User: What surface does this nanobody cover on its target, a Fic family protein from Rothia?

Target: MSSAHISVDTALAIHQLLINRFGGSAGVRDLDTLEGILQSPYQTFGGEELYPHIVDKAVHLCVEVIRQHPFVDGNKRVAVALLGALLECHGFYLVDDSTHLYNKVIGLVTHVCSIEEFTQYVHSHLTSSLE

Starting binder: QLQLVESGGGLVQAGGSLRLSCTASGFSFIMGWFRQGPGKEREFVASIKYFSDRTYYADSVKGRFTISRDNAKNTLYLQMNSLKSEDTAVYYCATSVTAGLLELREEEADYWGKGTRVTVSS

Predicted starting complex, target first:
Amino acid sequence: MSSAHISVDTALAIHQLLINRFGGSAGVRDLDTLEGILQSPYQTFGGEELYPHIVDKAVHLCVEVIRQHPFVDGNKRVAVALLGALLECHGFYLVDDSTHLYNKVIGLVTHVCSIEEFTQYVHSHLTSSLE
Amino acid sequence: QLQLVESGGGLVQAGGSLRLSCTASGFSFIMGWFRQGPGKEREFVASIKYFSDRTYYADSVKGRFTISRDNAKNTLYLQMNSLKSEDTAVYYCATSVTAGLLELREEEADYWGKGTRVTVSS
């Protein structure tokens, strides 16, 4: 359970990998912001999780990386990668072309796609690792 | 950038065992082994994911080979048992920067090692 969280160090490693592959400026604009983003899917109110379903957690994580922009560059790519990573930590996988998922995130940023539509897209392409 | 170094190749008799290692210089979402036998095209052997230990094997090696990784050391392993002459090949370690892949296909591999030679004698 606690090992299912994505650590700051892992997020930094993912970011470095994506910058090395796709280009852009390295760096984190605000490390405390990144840490807060990574913990935010597990926030509670009145003893209840705000995002009880793993898909809601993963979508929230993705949206917060895009909204708060914790990295100097590559935030959209990192957001997509972290969404996938969080699902995998909980035994789920997206069955999707990585380009298609990235384009959905672009649609979210440009308001062509609502958060609800994006969440439903993730749900409909999800599979379990129970084999 | 990301560097992959294979080791553990060598000469082994049919029916024997060998363990390959691949050390990566950094994080990767998915790692795998490919091999190229004499006069053959390079083919997939096995892959394993970082976050879930989900594995995938080529049919020709299922039940004989076991892929594993140590995420703390960024190291990938291939335990090869019940070796056959058909397993003779140069074995390559490979990775992808693409999150969410269920298995590693050759066209999706972004980084490759230089390979380690395995020779299975009859």

Expert: It covers a mostly helical face, around target residues T10 to R21 and A81 to C89, and an adjoining loop carrying Y93. Numbering is sequential along each chain, with no antibody scheme. All structures and outcomes here are computed, not measured.

User: Each trial is compared with the best design so far, the parent sequence. Could T98D, in the binder's CDR3 loop, cost it some grip?

Expert: No, the predicted grip stays about as before. The binder's T98 only grazes the target's S98, and aspartate finds no lasting contact, so little is lost or gained. The parent sequence keeps T98.

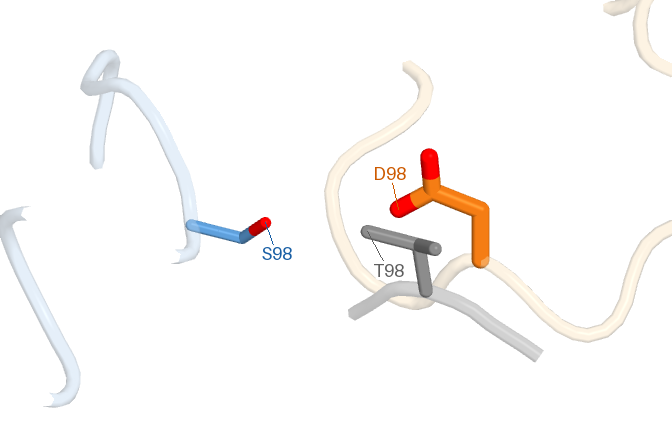
T98D near target S98, with the old side chain gray, the new one orange and the target blue. Here and below, any dashes link polar atoms that lie close in one sampled model; a bond that most other predictions lack is treated as absent in the text.

User: Does G100L give the target a stronger partner than the parent sequence?

Expert: Yes, a stronger one is predicted. This CDR3 glycine merely brushes target E88, whereas leucine rests against target L94, S98 and L101. It probably buries a largely nonpolar patch that glycine has no side chain to reach. G100L is carried forward.

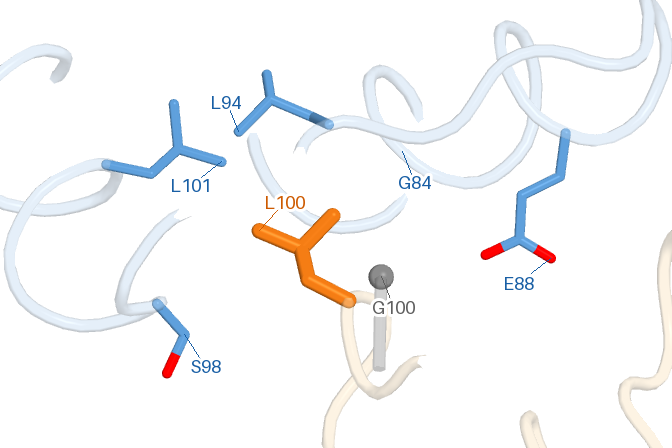
G100L with target G84, E88, L94, S98 and L101.

User: K49N, in CDR2, would impair recognition of the target. True?

Expert: True, predicted recognition is severely impaired. K49 forms a salt bridge with target E88, and with asparagine the binder cannot be placed reliably. A shorter, neutral side chain presumably cannot replace that charge pairing. K49 stays.

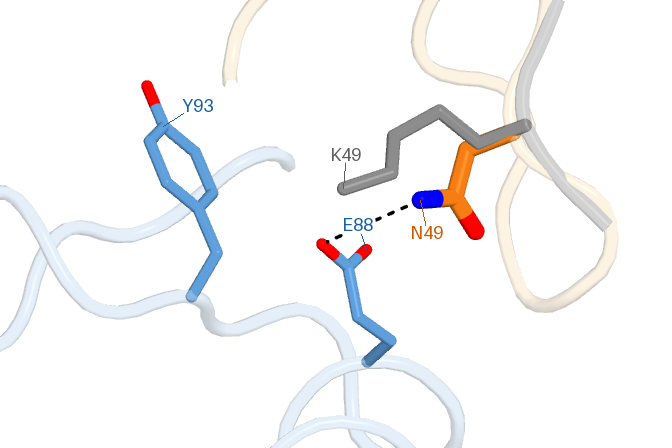
K49N with target E88 and Y93.

User: Could F51Y loosen the binder's hold?

Expert: Yes, the modelled hold loosens greatly. F51, in CDR2, sits among target T10, I14, A85, E88 and C89, while the tyrosine variant has no dependable binding arrangement. Tyrosine adds only a hydroxyl, which suggests that this site between helices lacks either room or a polar partner for it. F51 stays.

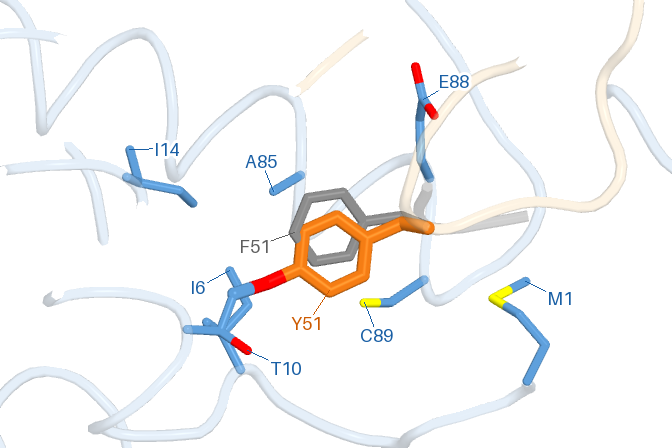
F51Y with target residues including T10, I14, A85, E88 and C89.

User: Does L102F make the binder a stronger partner?

Expert: No, it is predicted to be a weaker one. In CDR3, L102 lies against Y93 and V95 of the target's loop, but phenylalanine keeps no consistent contact. The rigid ring may fit this spot less well than a branched aliphatic chain. The mutation is dropped.

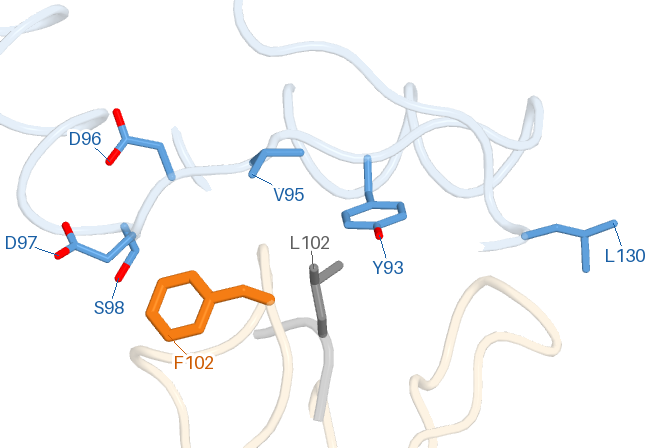
L102F with target residues including Y93, V95 and L130.

User: A99V would impair recognition. Is that true?

Expert: Not true; predicted recognition improves greatly. This CDR3 alanine touches target A81, and valine reaches G84 as well. Such small target residues plausibly leave a shallow hollow for valine's extra methyl groups. Over in CDR2, hydrogen bonds to target E88 appear from the backbones of F51 and S52 and the side chain of S52, so the whole binder may be better seated. A99V joins the parent sequence.

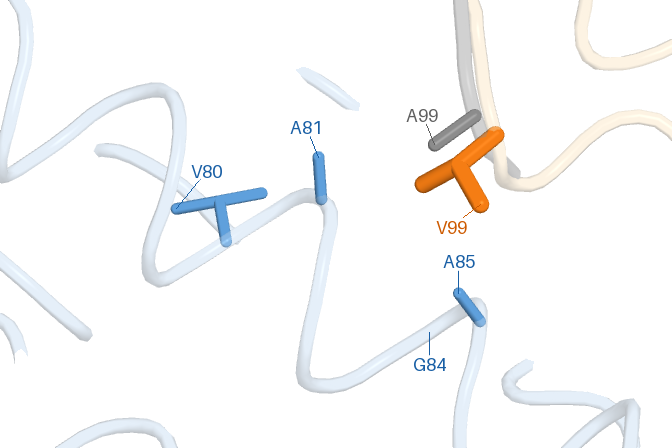
A99V with target V80, A81, G84 and A85.

User: Could Y111E, at the end of CDR3, cost the binder some grip?

Expert: Yes, the computed grip loosens. Y111 only skims target N20 and R21, and glutamate makes no stable contact. The hydrogen bonds from binder F51 and S52 to target E88 also disappear. The effect may be indirect, as the local contacts do not explain it. Y111 stays.

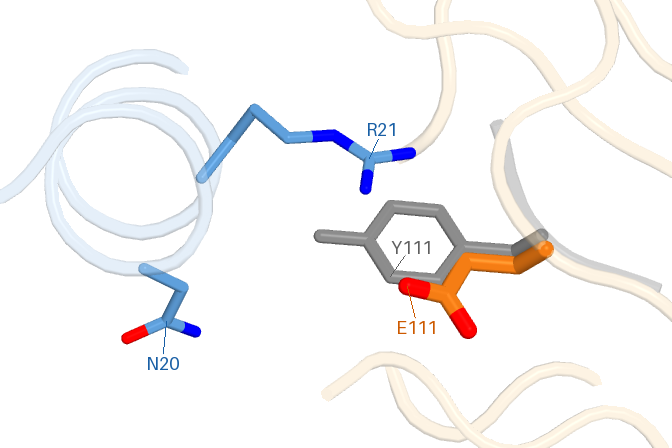
Y111E with target N20 and R21.

User: Can you check whether F51S gives the target a stronger partner?

Expert: It gives a far weaker one in the prediction. The phenylalanine contacts target T10, I14, A85, E88 and C89, and its backbone bonds to E88. With serine, no trustworthy placement emerges, probably because a small polar group leaves this largely nonpolar site unfilled. F51 is retained.

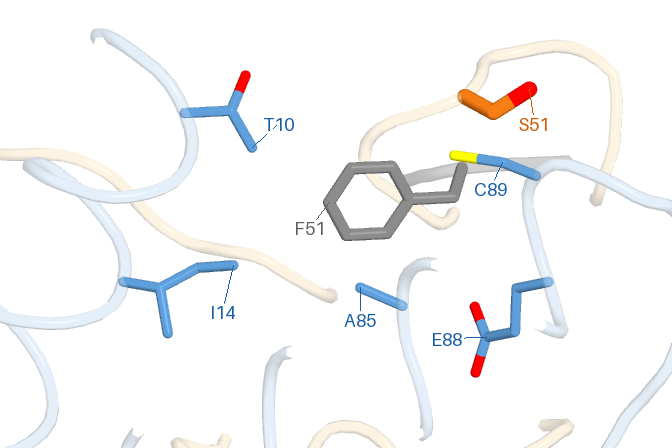
F51S with target T10, I14, A85, E88 and C89.

User: K49R would harm recognition. True?

Expert: Not true; recognition is expected to hold steady. Like lysine, arginine lies against target E88 and Y93 and forms the salt bridge with E88. Either long, positive side chain seems to serve. With no clear gain, the parent sequence keeps K49.

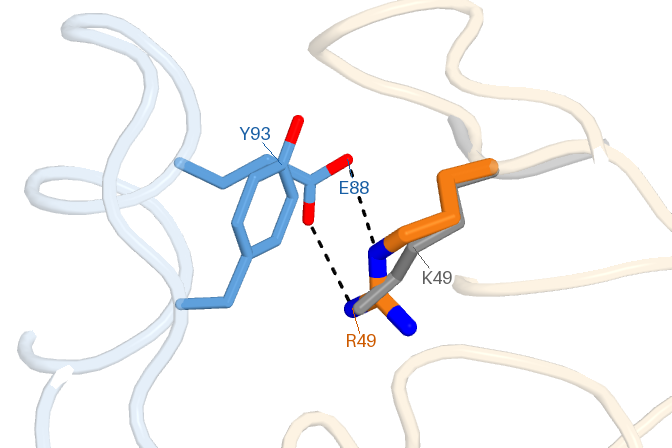
K49R with target E88 and Y93.

User: Could V97Y weaken the grip?

Expert: No, the predicted grip is much the same. At this CDR3 position, both valine and tyrosine lean on target L17, R21 and F22. The site appears open enough for a ring, but the extra bulk reaches no new partner. V97 stays.

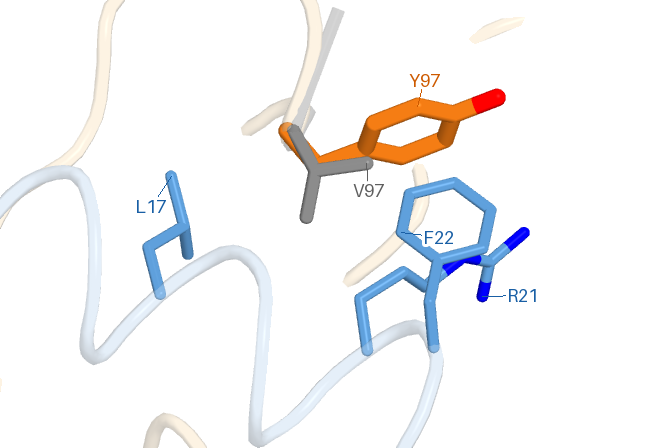
V97Y with target L17, R21 and F22.

User: Does T98N make a stronger partner than the parent sequence?

Expert: Yes, a stronger one, as modelled. Where threonine only grazes the target's S98, the binder's new asparagine forms a hydrogen bond with it. An amide can both donate and accept hydrogen bonds, which may be why it helps where the similarly sized aspartate does not. T98N is carried forward.

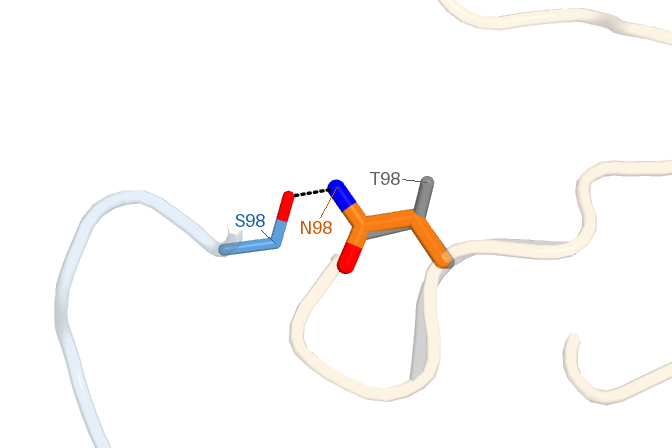
Binder T98N with target S98.

User: S52G would impair recognition. True?

Expert: True, predicted recognition suffers. S52 hydrogen-bonds to target E88 and Y93, whereas glycine makes only glancing contact with them. Binder F51 also loses its backbone bond to E88, although binder K49 gains contact with Y93. Removing the hydroxyl and adding flexibility probably unsettles CDR2. S52 stays.

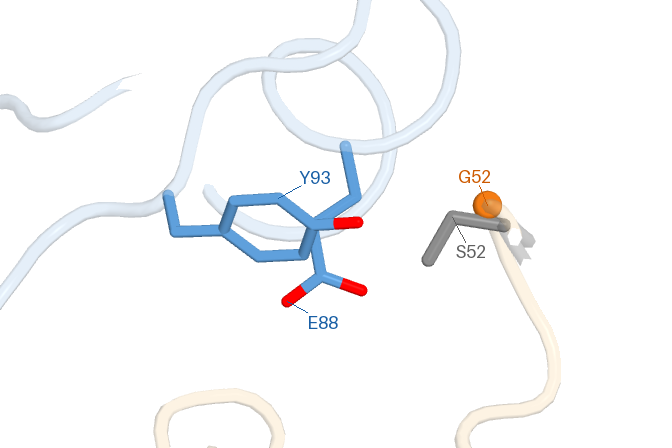
S52G with target E88 and Y93.

User: Could V99L cost the binder some of its hold?

Expert: Yes, the hold is predicted to loosen. Valine touches target A81, G84 and A85, but leucine loses A85. The hydrogen bonds from binder F51 and S52 to target E88 also vanish, while S52 settles against target Y93. Leucine may be too long for a hollow that alanine underfills, shifting the binder. V99 stays.

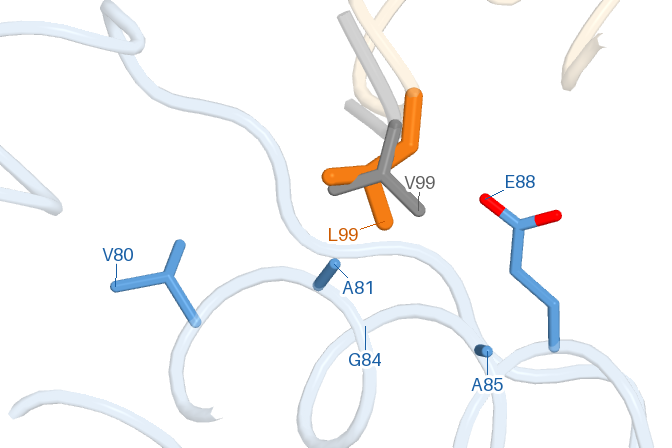
V99L with target V80, A81, G84, A85 and E88.

User: Does S52Y offer the target a stronger partner?

Expert: No, a weaker one is expected. Tyrosine keeps the backbone bond to target E88 and reaches target G91, S129 and L130, but gives up serine's side-chain hydrogen bonds to E88 and Y93. The new packing apparently does not repay that loss. The parent sequence is unchanged.

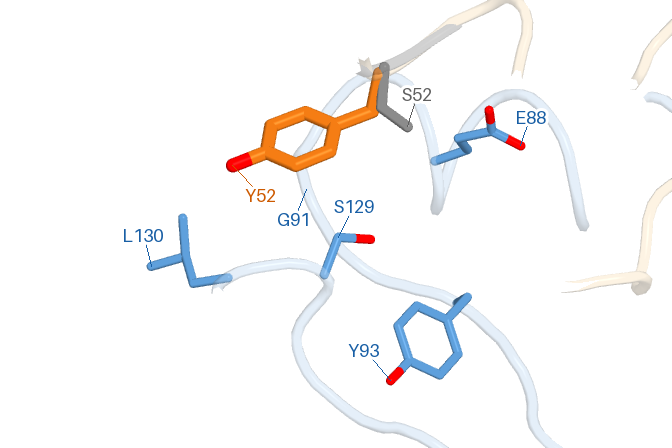
S52Y with target E88, G91, Y93, S129 and L130.

User: S52W would hurt recognition. Is that so?

Expert: It is; computed recognition falls sharply. Tryptophan retains the backbone bond to target E88, touches target E88, G91 and S129, and hydrogen-bonds to S129. Serine's side-chain bonds to E88 and Y93 are again missing, which points to a need for a hydroxyl close to the backbone. The contacts do not explain why the drop exceeds tyrosine's. S52 stays.

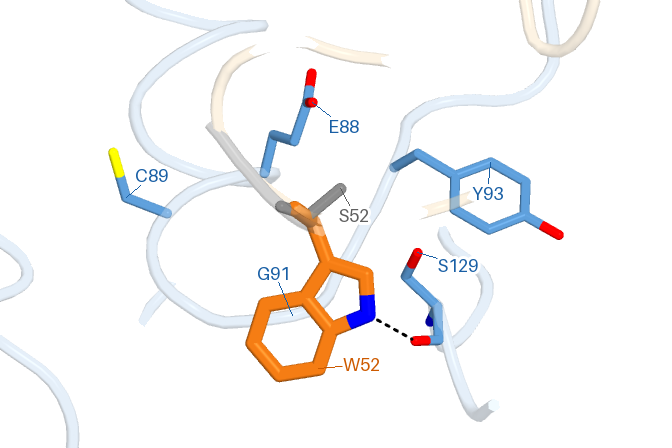
S52W with target E88, C89, G91, Y93 and S129.

User: Could E103R loosen the grip?

Expert: No, the modelled grip stays about level. Neither side chain at this CDR3 position engages the target consistently, which is probably why reversing the charge matters little. Binder K49 gains contact with target Y93, with no evident benefit. E103 stays.

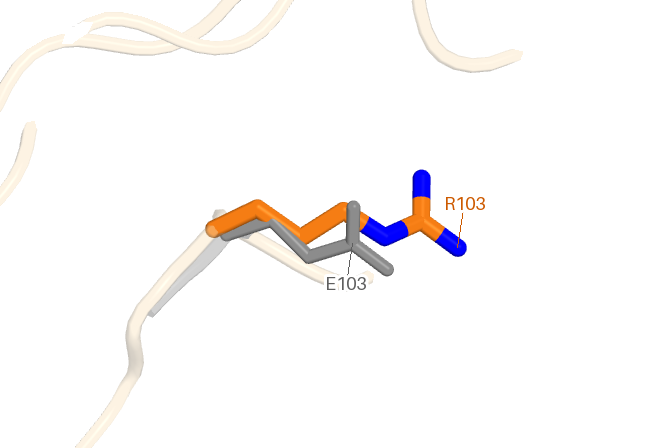
E103R, with no target residue close enough to be drawn.

User: Does Y111P yield a stronger partner than the parent sequence?

Expert: No, a roughly equivalent one is predicted. Tyrosine lightly brushes target L17, N20 and R21, and proline has no persistent contact. The ring thus seems dispensable, so the setback with Y111E may owe more to introducing glutamate than to removing tyrosine. Y111 is kept.

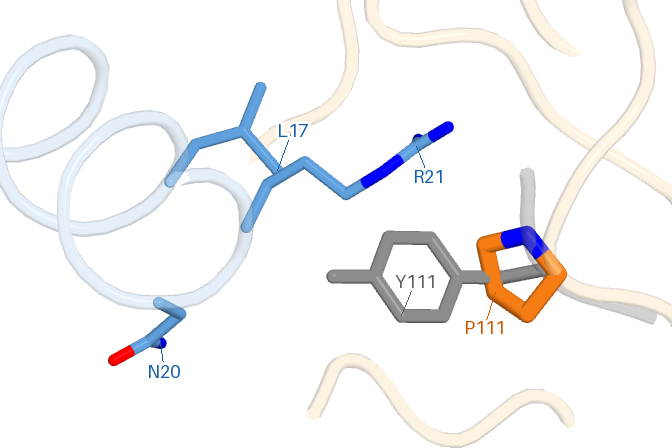
Y111P with target L17, N20 and R21.

User: On the current parent sequence, K49N would impair recognition. True?

Expert: True, predicted recognition is again severely impaired. Asparagine now hydrogen-bonds to target Y93, but the salt bridge with target E88 is gone, and binder F29 loses contact with target A81. Even with V99 and N98 in the binder, a neutral hydrogen bond seems no substitute for the charge pair. K49 stays.

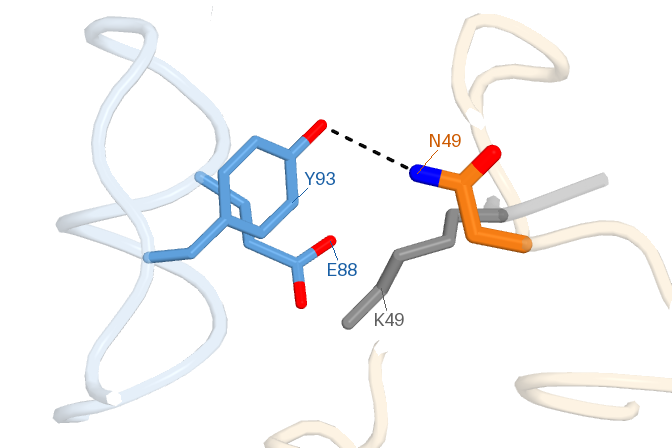
K49N with target E88 and Y93.

User: Which design ranks highest overall?

Expert: The one carrying T98N, A99V and G100L, which is predicted to bind far better than the start and has a confidently modelled interface.

Its sequence: QLQLVESGGGLVQAGGSLRLSCTASGFSFIMGWFRQGPGKEREFVASIKYFSDRTYYADSVKGRFTISRDNAKNTLYLQMNSLKSEDTAVYYCATSVNVLLLELREEEADYWGKGTRVTVSS

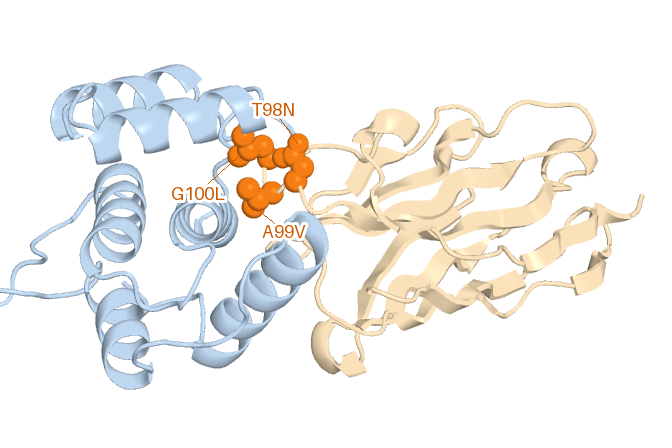
The whole final complex, with the target pale blue, the binder pale orange and the side chains that differ from the start as orange spheres.

User: What does this target want from a binder?

Expert: In CDR2, the predictions favor a close fit around target E88. That means lysine or arginine at 49 for the salt bridge, phenylalanine at 51 against target T10, A85 and C89, and serine at 52 to hydrogen-bond with target E88 and Y93.

In CDR3, they favor asparagine at 98 to bond with the target's S98, and aliphatic side chains of matching size. Valine at 99 covers target A81, G84 and A85, leucine at 100 meets target L94, S98 and L101, and leucine at 102 rests on target Y93 and L130. Binder F27 and F29 also cover target I14 and L17, and binder D110 pairs with target R21, though no trial tests them.

The predictions argue against asparagine at 49, tyrosine or serine at 51, glycine or large rings at 52, alanine or leucine at 99, glycine at 100, phenylalanine at 102 and glutamate at 111. They tolerate V97Y, E103R and Y111P without gain. Added bulk is favored where it seems to fill an empty nonpolar space, and disfavored where it costs the bonds to target E88.